Biochemist: The target is PurS, a subunit of the purine biosynthesis enzyme phosphoribosylformylglycinamidine synthase, from a Bacillota bacterium. Which site are we considering?

Structural biologist: A patch formed by a helix, the neighboring strand and nearby loops. The structures and all effects on binding are a model's predictions, plausible guesses rather than measurements.

Biochemist: The binder is a nanobody, numbered sequentially along its chain.

Target: MKFQGKIKIKLRPSILDPHAHATMKVLQTQGYSNVESLLIGKFMEVVVEAPSLEEAENLIHLLCQEVLTNPIMEDYELEVREV

Starting nanobody: QVQLQESGGGLVQAGGSLRLSCAASGGRLSRGLMAWFRQAPGKAREFAAGISWEDGTTDYEDSVKGRFTISRDNAKNTMYLQMNSLKPEDTAVYYCAAAKGHSTRYLRRRGVYIYWGKGTQVTVSS

The predicted pose of the binder on its target:
């Protein structure tokens, strides 16, 4: 069976994002002073073969923690569905 | 790569105490989550206690709160569960579980834990 994982990946709140910080400075300099915050993250979609939804979720959690994210700096949220 | 080994289970009379240990090897968990789950006969594996390796935040399932204490030893990469005032309903296989790099909001969430020990039996006789 095939399952799709949709993964939202963000830096932990305690980690300074240089790209977001620099982008905020550009926004302020160009007159967009009403922009109060900016969060930049990654989105991934992965398709896996697994015998069940539970096994697909377990596999994608493993991939996230070992390969797809940096667990020291990033958090992720996962949604899995059959496709 | 991460391997978890539980120890300290056994048979104890109601009202007694046990201390479980979970040694982690094959990787660092210095920012991760660790937890104890337990599975009573005929029941699902349920969260009992968890700890964040990063900041020491703990959480407990309501039925064990005040009786169980989870702790960590960062130097030994080991988590402990002190179980006091044990009751027959605490009888279960206790599993150590770990996840890398997660915030404490996921402490209770079984699906986040990707590393599991083989479990240790705790039997509390009346």
């Amino acid at each position: 069976m095939k399952f799709q994982g949709k993964i939202k990946i963000k830096l932990r709140p305690s980690i300074l994002d240089p790209h977001a910080h620099a982008t905020m400075k550009v926004l302020q300099t160009q007159g967009y002073s009403n922009v109060e915050s900016l969060l930049i993250g990654k989105f991934m979609e992965v398709v896996v073969e697994a015998p069940s939804l539970e096994e697909a979720e377990n596999l994608i959690h493993l991939l996230c923690q070992e390969v797809l994210t940096n667990p020291i700096m990033e958090d992720y949220e996962l949604e899995v569905r059959e496709v | 790569q991460v391997q978890l080994q539980e120890s300290g289970g056994g048979l104890v009379q109601a009202g007694g105490s046990l201390r479980l240990s979970c040694a982690a090897s094959g990787g660092r968990l210095s920012r991760g989550l660790m937890a104890w789950f337990r599975q009573a006969p005929g029941k699902a594996r349920e969260f009992a206690a968890g700890i964040s390796w990063e900041d020491g935040t703990t959480d407990y399932e309501d039925s064990v709160k005040g009786r169980f204490t989870i702790s960590r030893d960062n130097a030994k990469n080991t988590m402990y569960l002190q179980m006091n005032s044990l009751k027959p309903e605490d009888t279960a296989v206790y599993y150590c579980a770990a996840a890398k790099g997660h915030s404490t909001r996921y402490l209770r969430r079984r699906g986040v834990y990707i590393y599991w020990g083989k479990g240790t039996q705790v039997t509390v006789s009346s």

With that as the parent sequence, what does E54S+G111S do?

Structural biologist: It ranks worse. The edits remove a charge from CDR2 and add a small polar side chain to CDR3. Neither parent nor mutant can be placed reliably on PurS, so no contacts explain the difference.

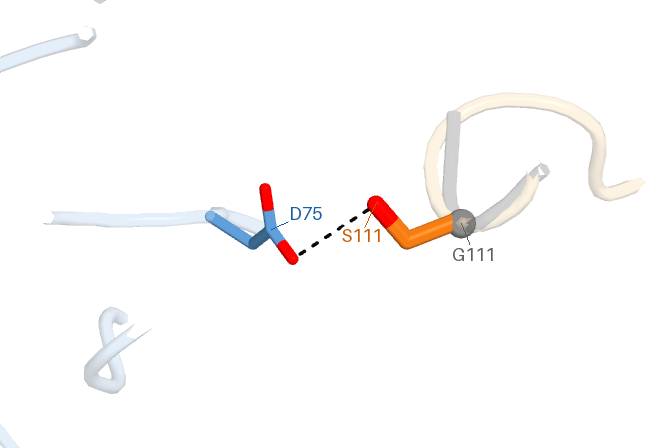
G111S near target Asp75, with the old binder laid onto the new pose; old side chains are gray, new ones orange and target residues blue. In every panel, a dashed line is a polar contact in that particular model; the description keeps to bonds found in a majority of the models.

Biochemist: And G111I+Y115H, both in CDR3?

Structural biologist: Predicted binding is reduced. A branched hydrophobe replaces a flexible glycine and an aromatic ring shrinks, but the placement remains uncertain.

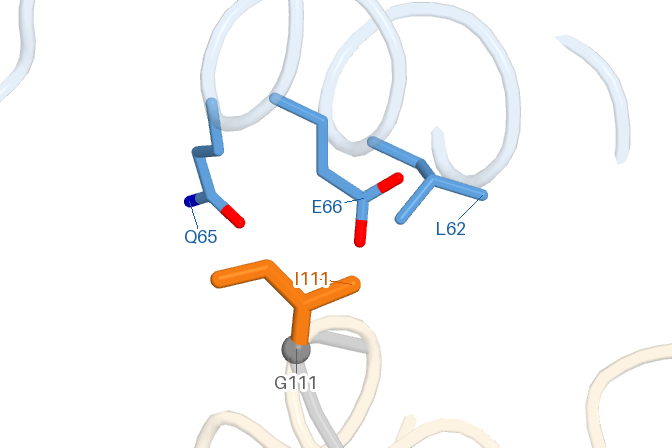
G111I near target Leu62, Gln65 and Glu66, with the old binder laid onto the new pose.

Biochemist: What about K100A+Y106N+R110P?

Structural biologist: This mutant ranks worse, again without a dependable pose. CDR3 loses two positive charges and a ring, which may suit an acidic target poorly.

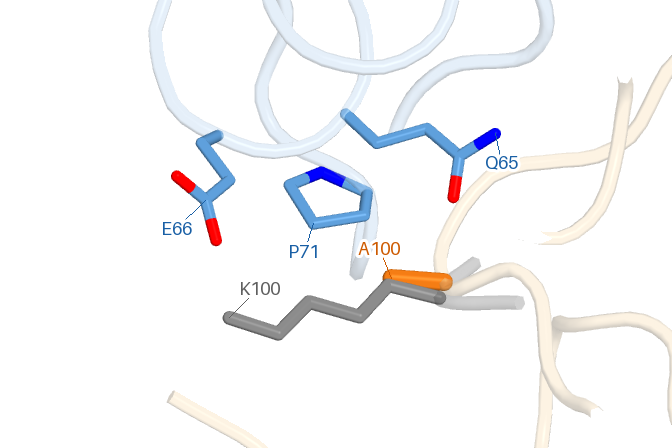
K100A with target Gln65, Glu66 and Pro71.

Biochemist: How does A99I+G101Y fare?

Structural biologist: It is predicted to weaken binding. Extra bulk at the start of CDR3 produces no convincing docking arrangement.

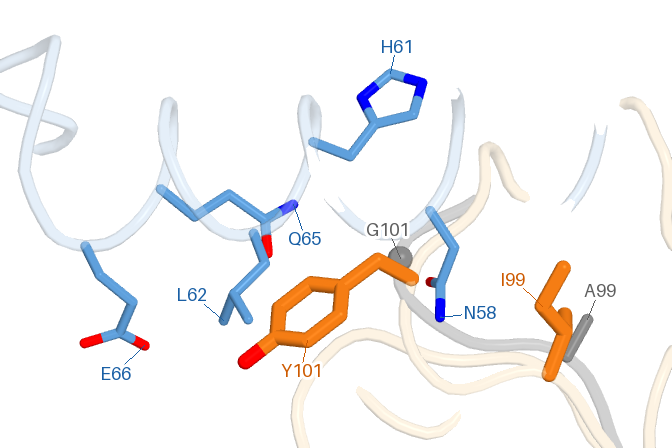
G101Y and A99I near target His61, Leu62 and Gln65, with the old binder laid onto the new pose.

Biochemist: And K100Y+R110P?

Structural biologist: Predicted affinity decreases. The same two CDR3 charges are gone, though with the pose unresolved that is only a possible cause.

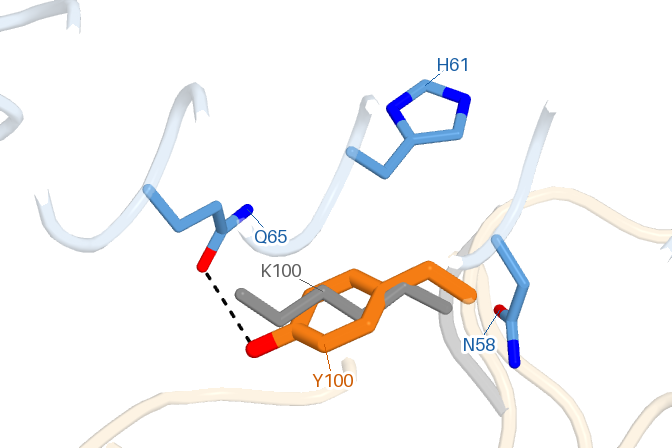
K100Y near target Asn58, His61 and Gln65, with the old binder laid onto the new pose.

Biochemist: What does G101L do alone?

Structural biologist: It ranks worse. Leucine might crowd or stiffen CDR3, but there is no trustworthy interface to inspect. The parent sequence is still the starting nanobody.

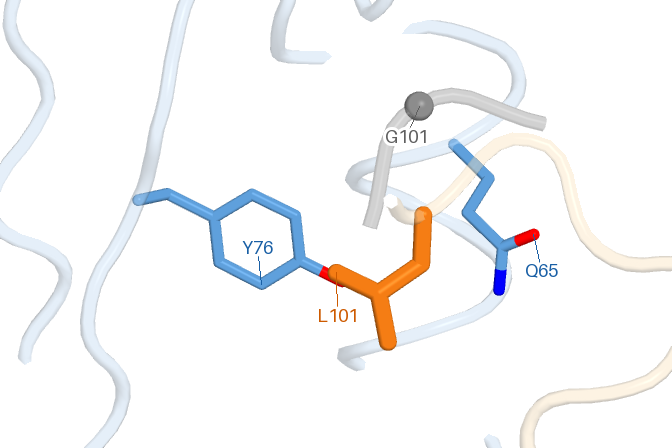
G101L near target Gln65 and Tyr76, with the old binder laid onto the new pose.

Biochemist: What about R31I, in CDR1?

Structural biologist: It is predicted to strengthen binding, and the mutant becomes the parent sequence. The nanobody now settles into a defined pose, largely through CDR3. Its Ile31 makes no persistent contact with PurS, so the effect is presumably indirect, perhaps from losing a long, charged side chain.

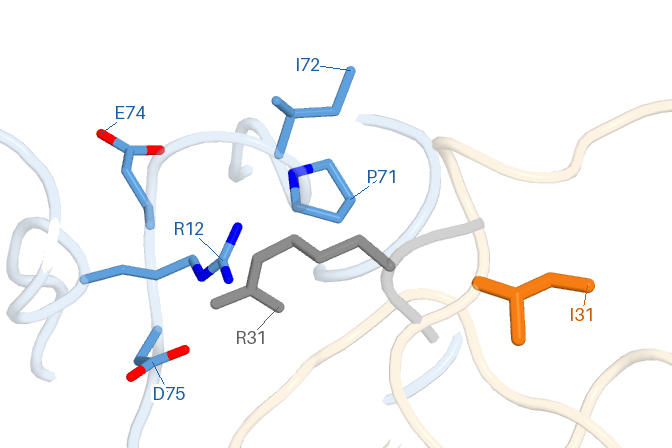
R31I with target Arg12, Pro71, Ile72, Glu74 and Asp75.

Biochemist: How does K100N+H102Y compare with that parent?

Structural biologist: Predicted binding is reduced, and the pose becomes unreliable. In the parent, CDR3's Lys100 lies against target Gln65 and Pro71, hydrogen-bonds through its backbone to Gln65 and forms a salt bridge with Glu66. Binder His102 rests on target Arg12 and hydrogen-bonds to it. Asparagine cannot supply the charge and tyrosine is bulkier than histidine, so either edit could be responsible.

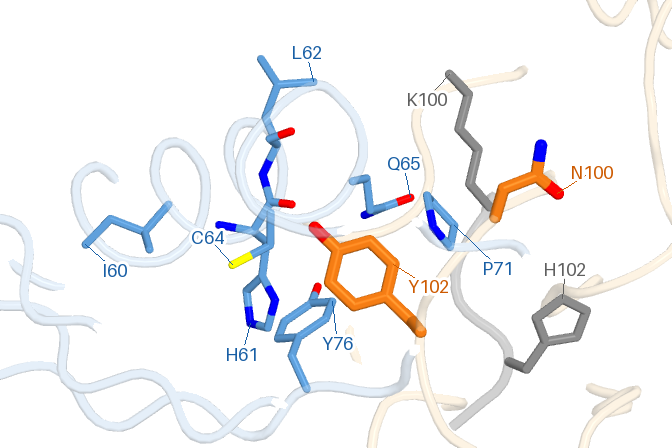
K100N and H102Y near target Gln65, Pro71 and Tyr76, with the mutant laid onto the earlier pose.

Biochemist: And R105H, further along CDR3?

Structural biologist: Predicted binding is essentially unchanged, and the parent stays. Binder Arg105 leans on Glu77 in the target's strand, whereas the shorter histidine has no lasting contact. That interaction seems to contribute little here.

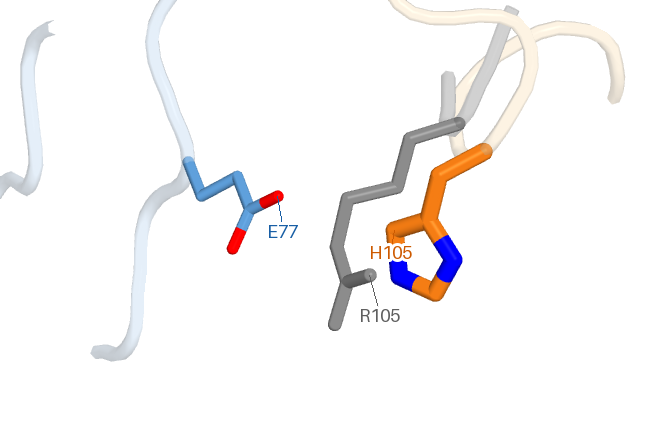
R105H with target Glu77.

Biochemist: What happens with K100E+Y106N?

Structural biologist: It ranks far worse and loses the defined pose. Binder Tyr106 had bridged helix and strand, touching target His61, Tyr76 and Glu77 and hydrogen-bonding to the backbone of Leu78. Asparagine lacks that reach, while glutamate at 100 would put a negative charge beside target Glu66. Both are plausible costs, and this mutant cannot separate them.

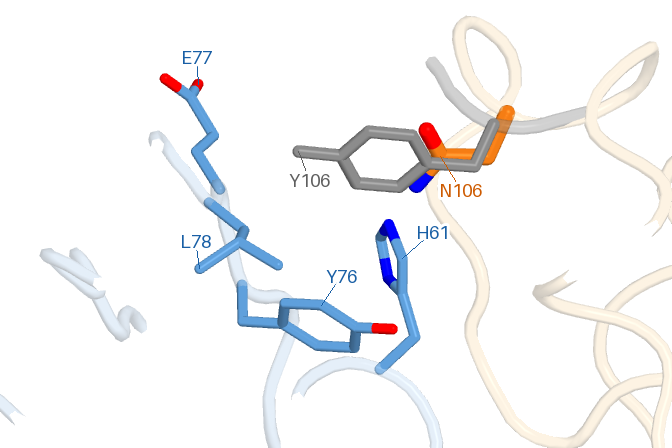
Y106N near target His61, Tyr76, Glu77 and Leu78, with the mutant laid onto the earlier pose.

Biochemist: What about S30G+G111P?

Structural biologist: Predicted affinity increases greatly, and both edits enter the parent sequence. In CDR3, Gly111 only grazed target Asn58 and His61; proline sits against Glu57 and Asn58 and makes a backbone hydrogen bond to Asn58. Its ring may hold the loop in a shape that fits the helix. In CDR1, Ser30 had no regular contact, and glycine just brushes target Pro71 and Ile72. Binder Ile114 also gains contact with target His61, while binder Glu54 loses a hydrogen bond to target Ser14. The proline is the tempting explanation, but neither edit appears alone.

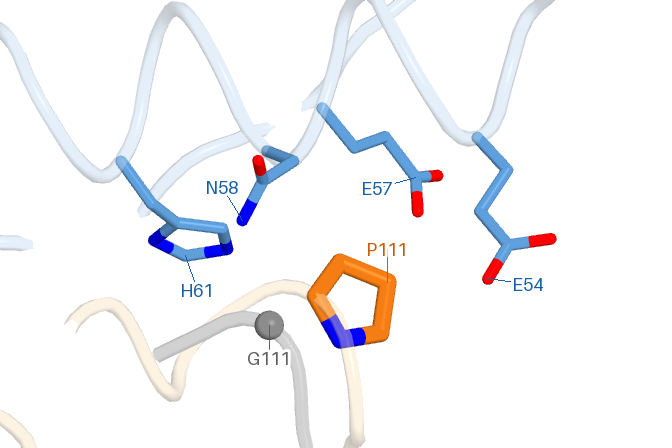
G111P with target Glu54, Glu57, Asn58 and His61.

Biochemist: And A99T, at the base of CDR3?

Structural biologist: It is predicted to weaken binding. Alanine scarcely reaches target Gln65, whereas threonine hydrogen-bonds to it, and binder Pro111 gains contact with target Glu54. Those additions don't explain the result; a branched side chain may sit awkwardly here.

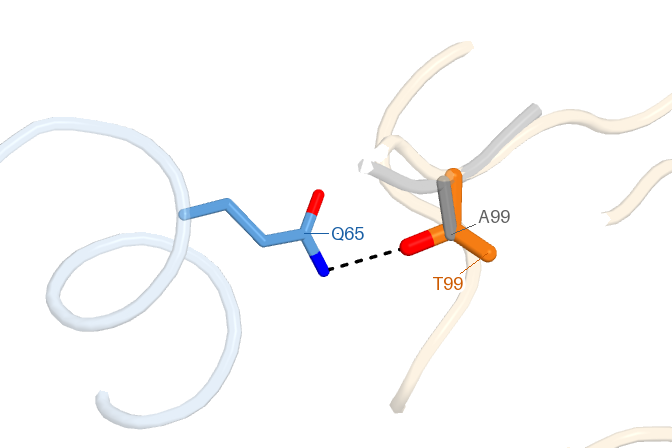
A99T with target Gln65.

Biochemist: How about K100H+P111T?

Structural biologist: The mutant ranks worse. His100 keeps the lysine's contacts with target Gln65 and Pro71, and Thr111 keeps the proline's while adding target Glu54. Binder Ile114 shifts from target His61 to Gln65 and Glu66. With so much preserved, the cost may lie in losing lysine's charge or proline's rigidity.

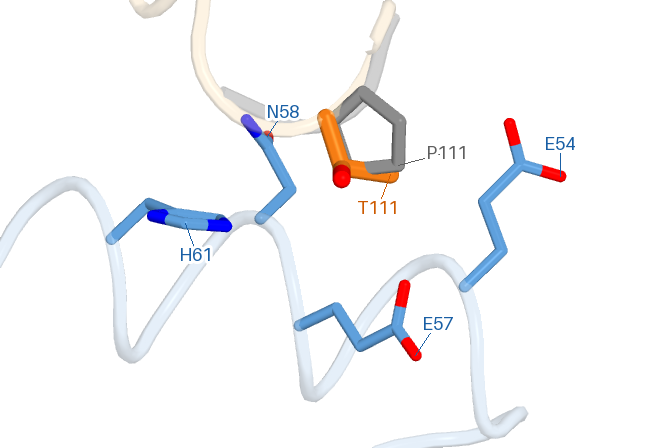
P111T with target Glu54, Glu57, Asn58 and His61.

Biochemist: What does E54Y+V112Q+I114L do?

Structural biologist: Predicted binding is sharply reduced. In CDR2, the binder's Glu54 forms a salt bridge with target Arg12, and tyrosine merely lies against that arginine. In CDR3, Gln112 retains valine's contacts with target His61 and Gln65, and Leu114 adds Gln65 to isoleucine's His61 and Leu62. Elsewhere, binder His102 loses its contact with Arg12 and its hydrogen bond to the Pro71 backbone, and binder Tyr106 leaves His61. The lost charge pair is a reasonable suspect, though all three edits may contribute.

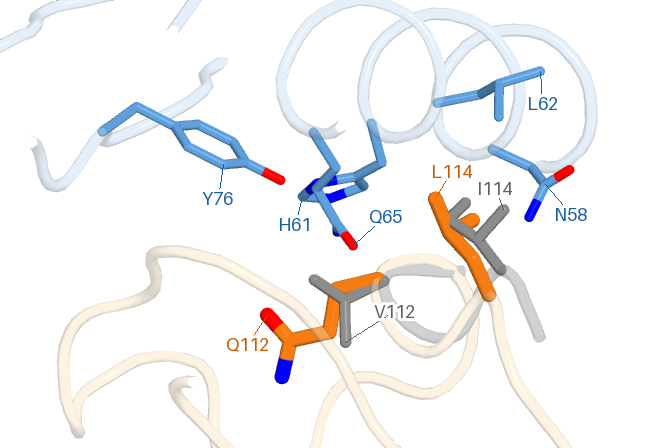
I114L and V112Q with target Asn58, His61, Leu62, Gln65 and Tyr76.

Biochemist: And S52R+G101T+V112A?

Structural biologist: Predicted binding is improved, so all three join the parent sequence. Position 52 in CDR2 has no stable target contact as either serine or arginine. Thr101 lightly touches target Gln65, Pro71 and Tyr76, where glycine only skimmed Pro71. Ala112 keeps valine's contact with target His61 and its backbone hydrogen bond to Gln65.

Around them, binder Lys100 nestles against target Glu66, Tyr106 against Tyr76, and Ile114 against Gln65 instead of His61, though binder His102 loses its bond to the Pro71 backbone. CDR3 may seat better overall, but no single edit can take the credit.

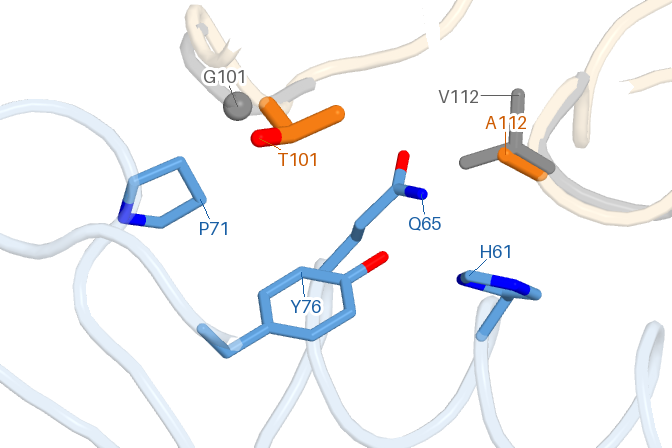
V112A and G101T with target His61, Gln65, Pro71 and Tyr76.

Biochemist: What about A112P?

Structural biologist: Predicted affinity decreases. Proline preserves alanine's contacts, but the surroundings shift. Binder Leu29 meets target Ile72, and binder Thr101 and His102 gain hydrogen bonds to target Asp75 and the Pro71 backbone. Meanwhile, binder Lys100 loses its contact and salt bridge with target Glu66, and binder Tyr106 parts from Tyr76. I infer that the lost interactions matter more than the new ones.

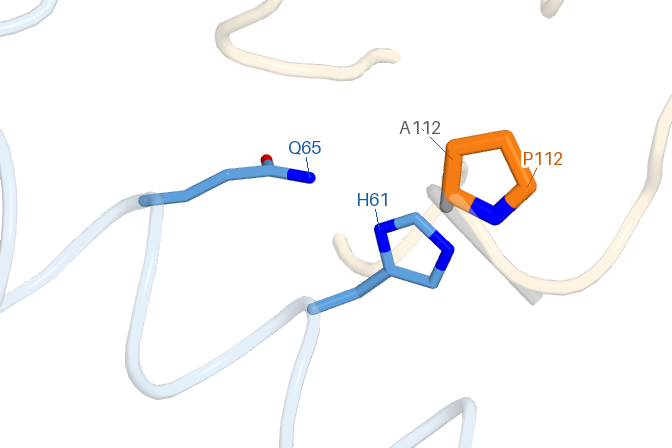
A112P with target His61 and Gln65.

Biochemist: How does S103Q+Y106V+Y113D fare?

Structural biologist: It ranks far worse, with no reliable placement left. In the parent's CDR3, Ser103 grazes target Asp75, Tyr106 spans His61, Tyr76 and the Leu78 backbone, and Tyr113 makes a backbone hydrogen bond to Asn58. Valine can supply neither tyrosine's ring nor its hydroxyl, and aspartate brings negative charge toward an acidic helix. Either could plausibly unseat the loop.

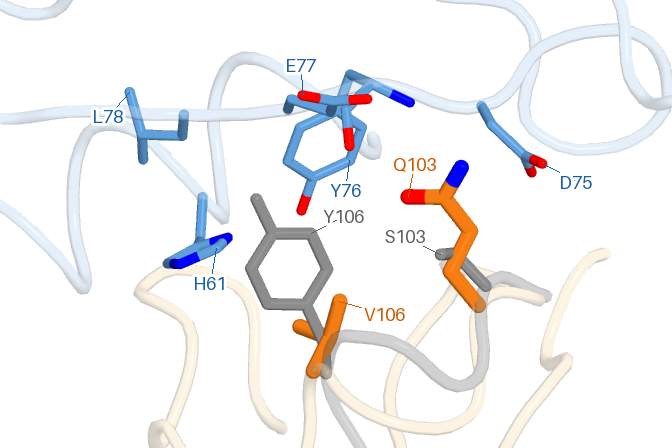
Y106V and S103Q near target His61, Asp75, Tyr76, Glu77 and Leu78, with the mutant laid onto the earlier pose.

Biochemist: And S103N alone?

Structural biologist: It ranks about the same and is not kept. Asparagine extends serine's glancing contact with target Asp75 to Tyr76 and Glu77, apparently too lightly to matter.

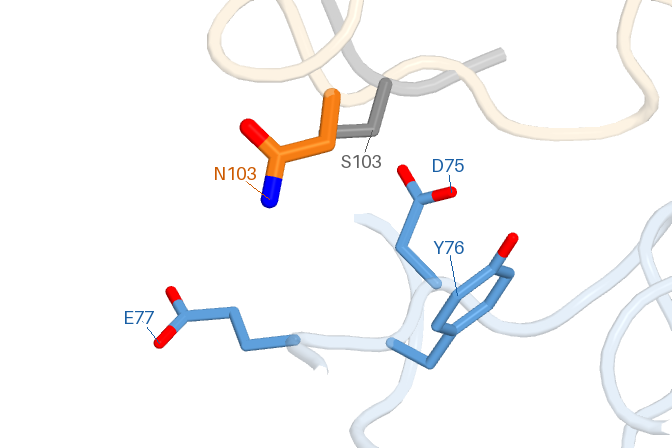
S103N with target Asp75, Tyr76 and Glu77.

Biochemist: What about T57R, in CDR2?

Structural biologist: Predicted binding is more or less unchanged, so the parent stays. Neither side chain engages PurS consistently, and positive charge away from the interface seems to add little.

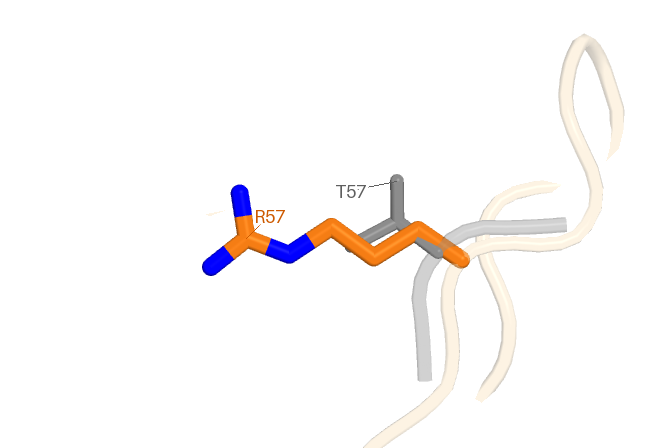
T57R, with no target residue close enough to be drawn.

Biochemist: Which design comes out best overall?

Structural biologist: The one carrying S30G+R31I+S52R+G101T+P111, that proline coming from G111P, together with V112A. It ranks far better than the start, with moderate confidence in its predicted interface.

Final nanobody: QVQLQESGGGLVQAGGSLRLSCAASGGRLGIGLMAWFRQAPGKAREFAAGIRWEDGTTDYEDSVKGRFTISRDNAKNTMYLQMNSLKPEDTAVYYCAAAKTHSTRYLRRRPAYIYWGKGTQVTVSS

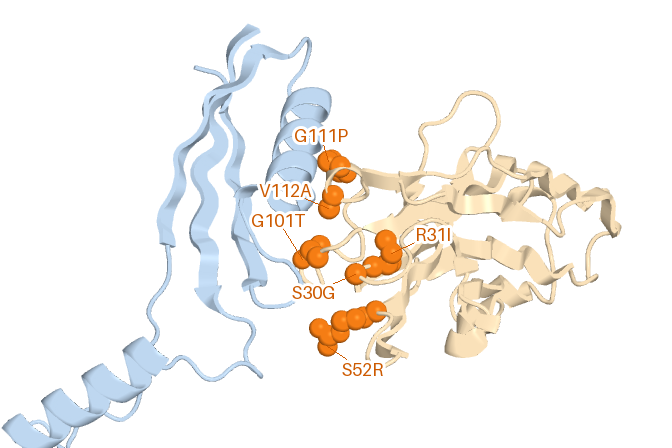
The final complex, with the target pale blue, the binder pale orange and side chains that differ from the start as orange spheres.

Biochemist: So what does this target want from a binder?

Structural biologist: The predictions favor a CDR3 lying along the helix and reaching the strand, with charges matched to the surface. Binder Lys100, Arg109 and Arg110 pair with target Glu66, Glu57 and Glu54, respectively; Arg105 pairs with Glu77 but seems more dispensable. Target Arg12 takes the opposite charge, from the binder's own Glu54, with binder His102 alongside.

They also favor tyrosine at binder position 106, whose ring meets target His61 and Tyr76 and whose hydroxyl can reach the Leu78 backbone. Along the helix, binder Pro111, a small Ala112 and Tyr113 offer backbone hydrogen bonds to target Asn58 and Gln65. Hydrophobic Ile114 covers target Leu62, and Tyr115 hydrogen-bonds to Glu66. In CDR1, isoleucine is preferred to arginine at 31 despite making no steady contact.

The things to avoid are threonine at 99, proline at 112 and probably new acidic side chains in CDR3. Every mutant replacing binder Lys100, Tyr106 or Glu54 ranks worse, although each also carries other edits. Extra contacts alone do not guarantee better predicted binding, especially when they displace a salt bridge.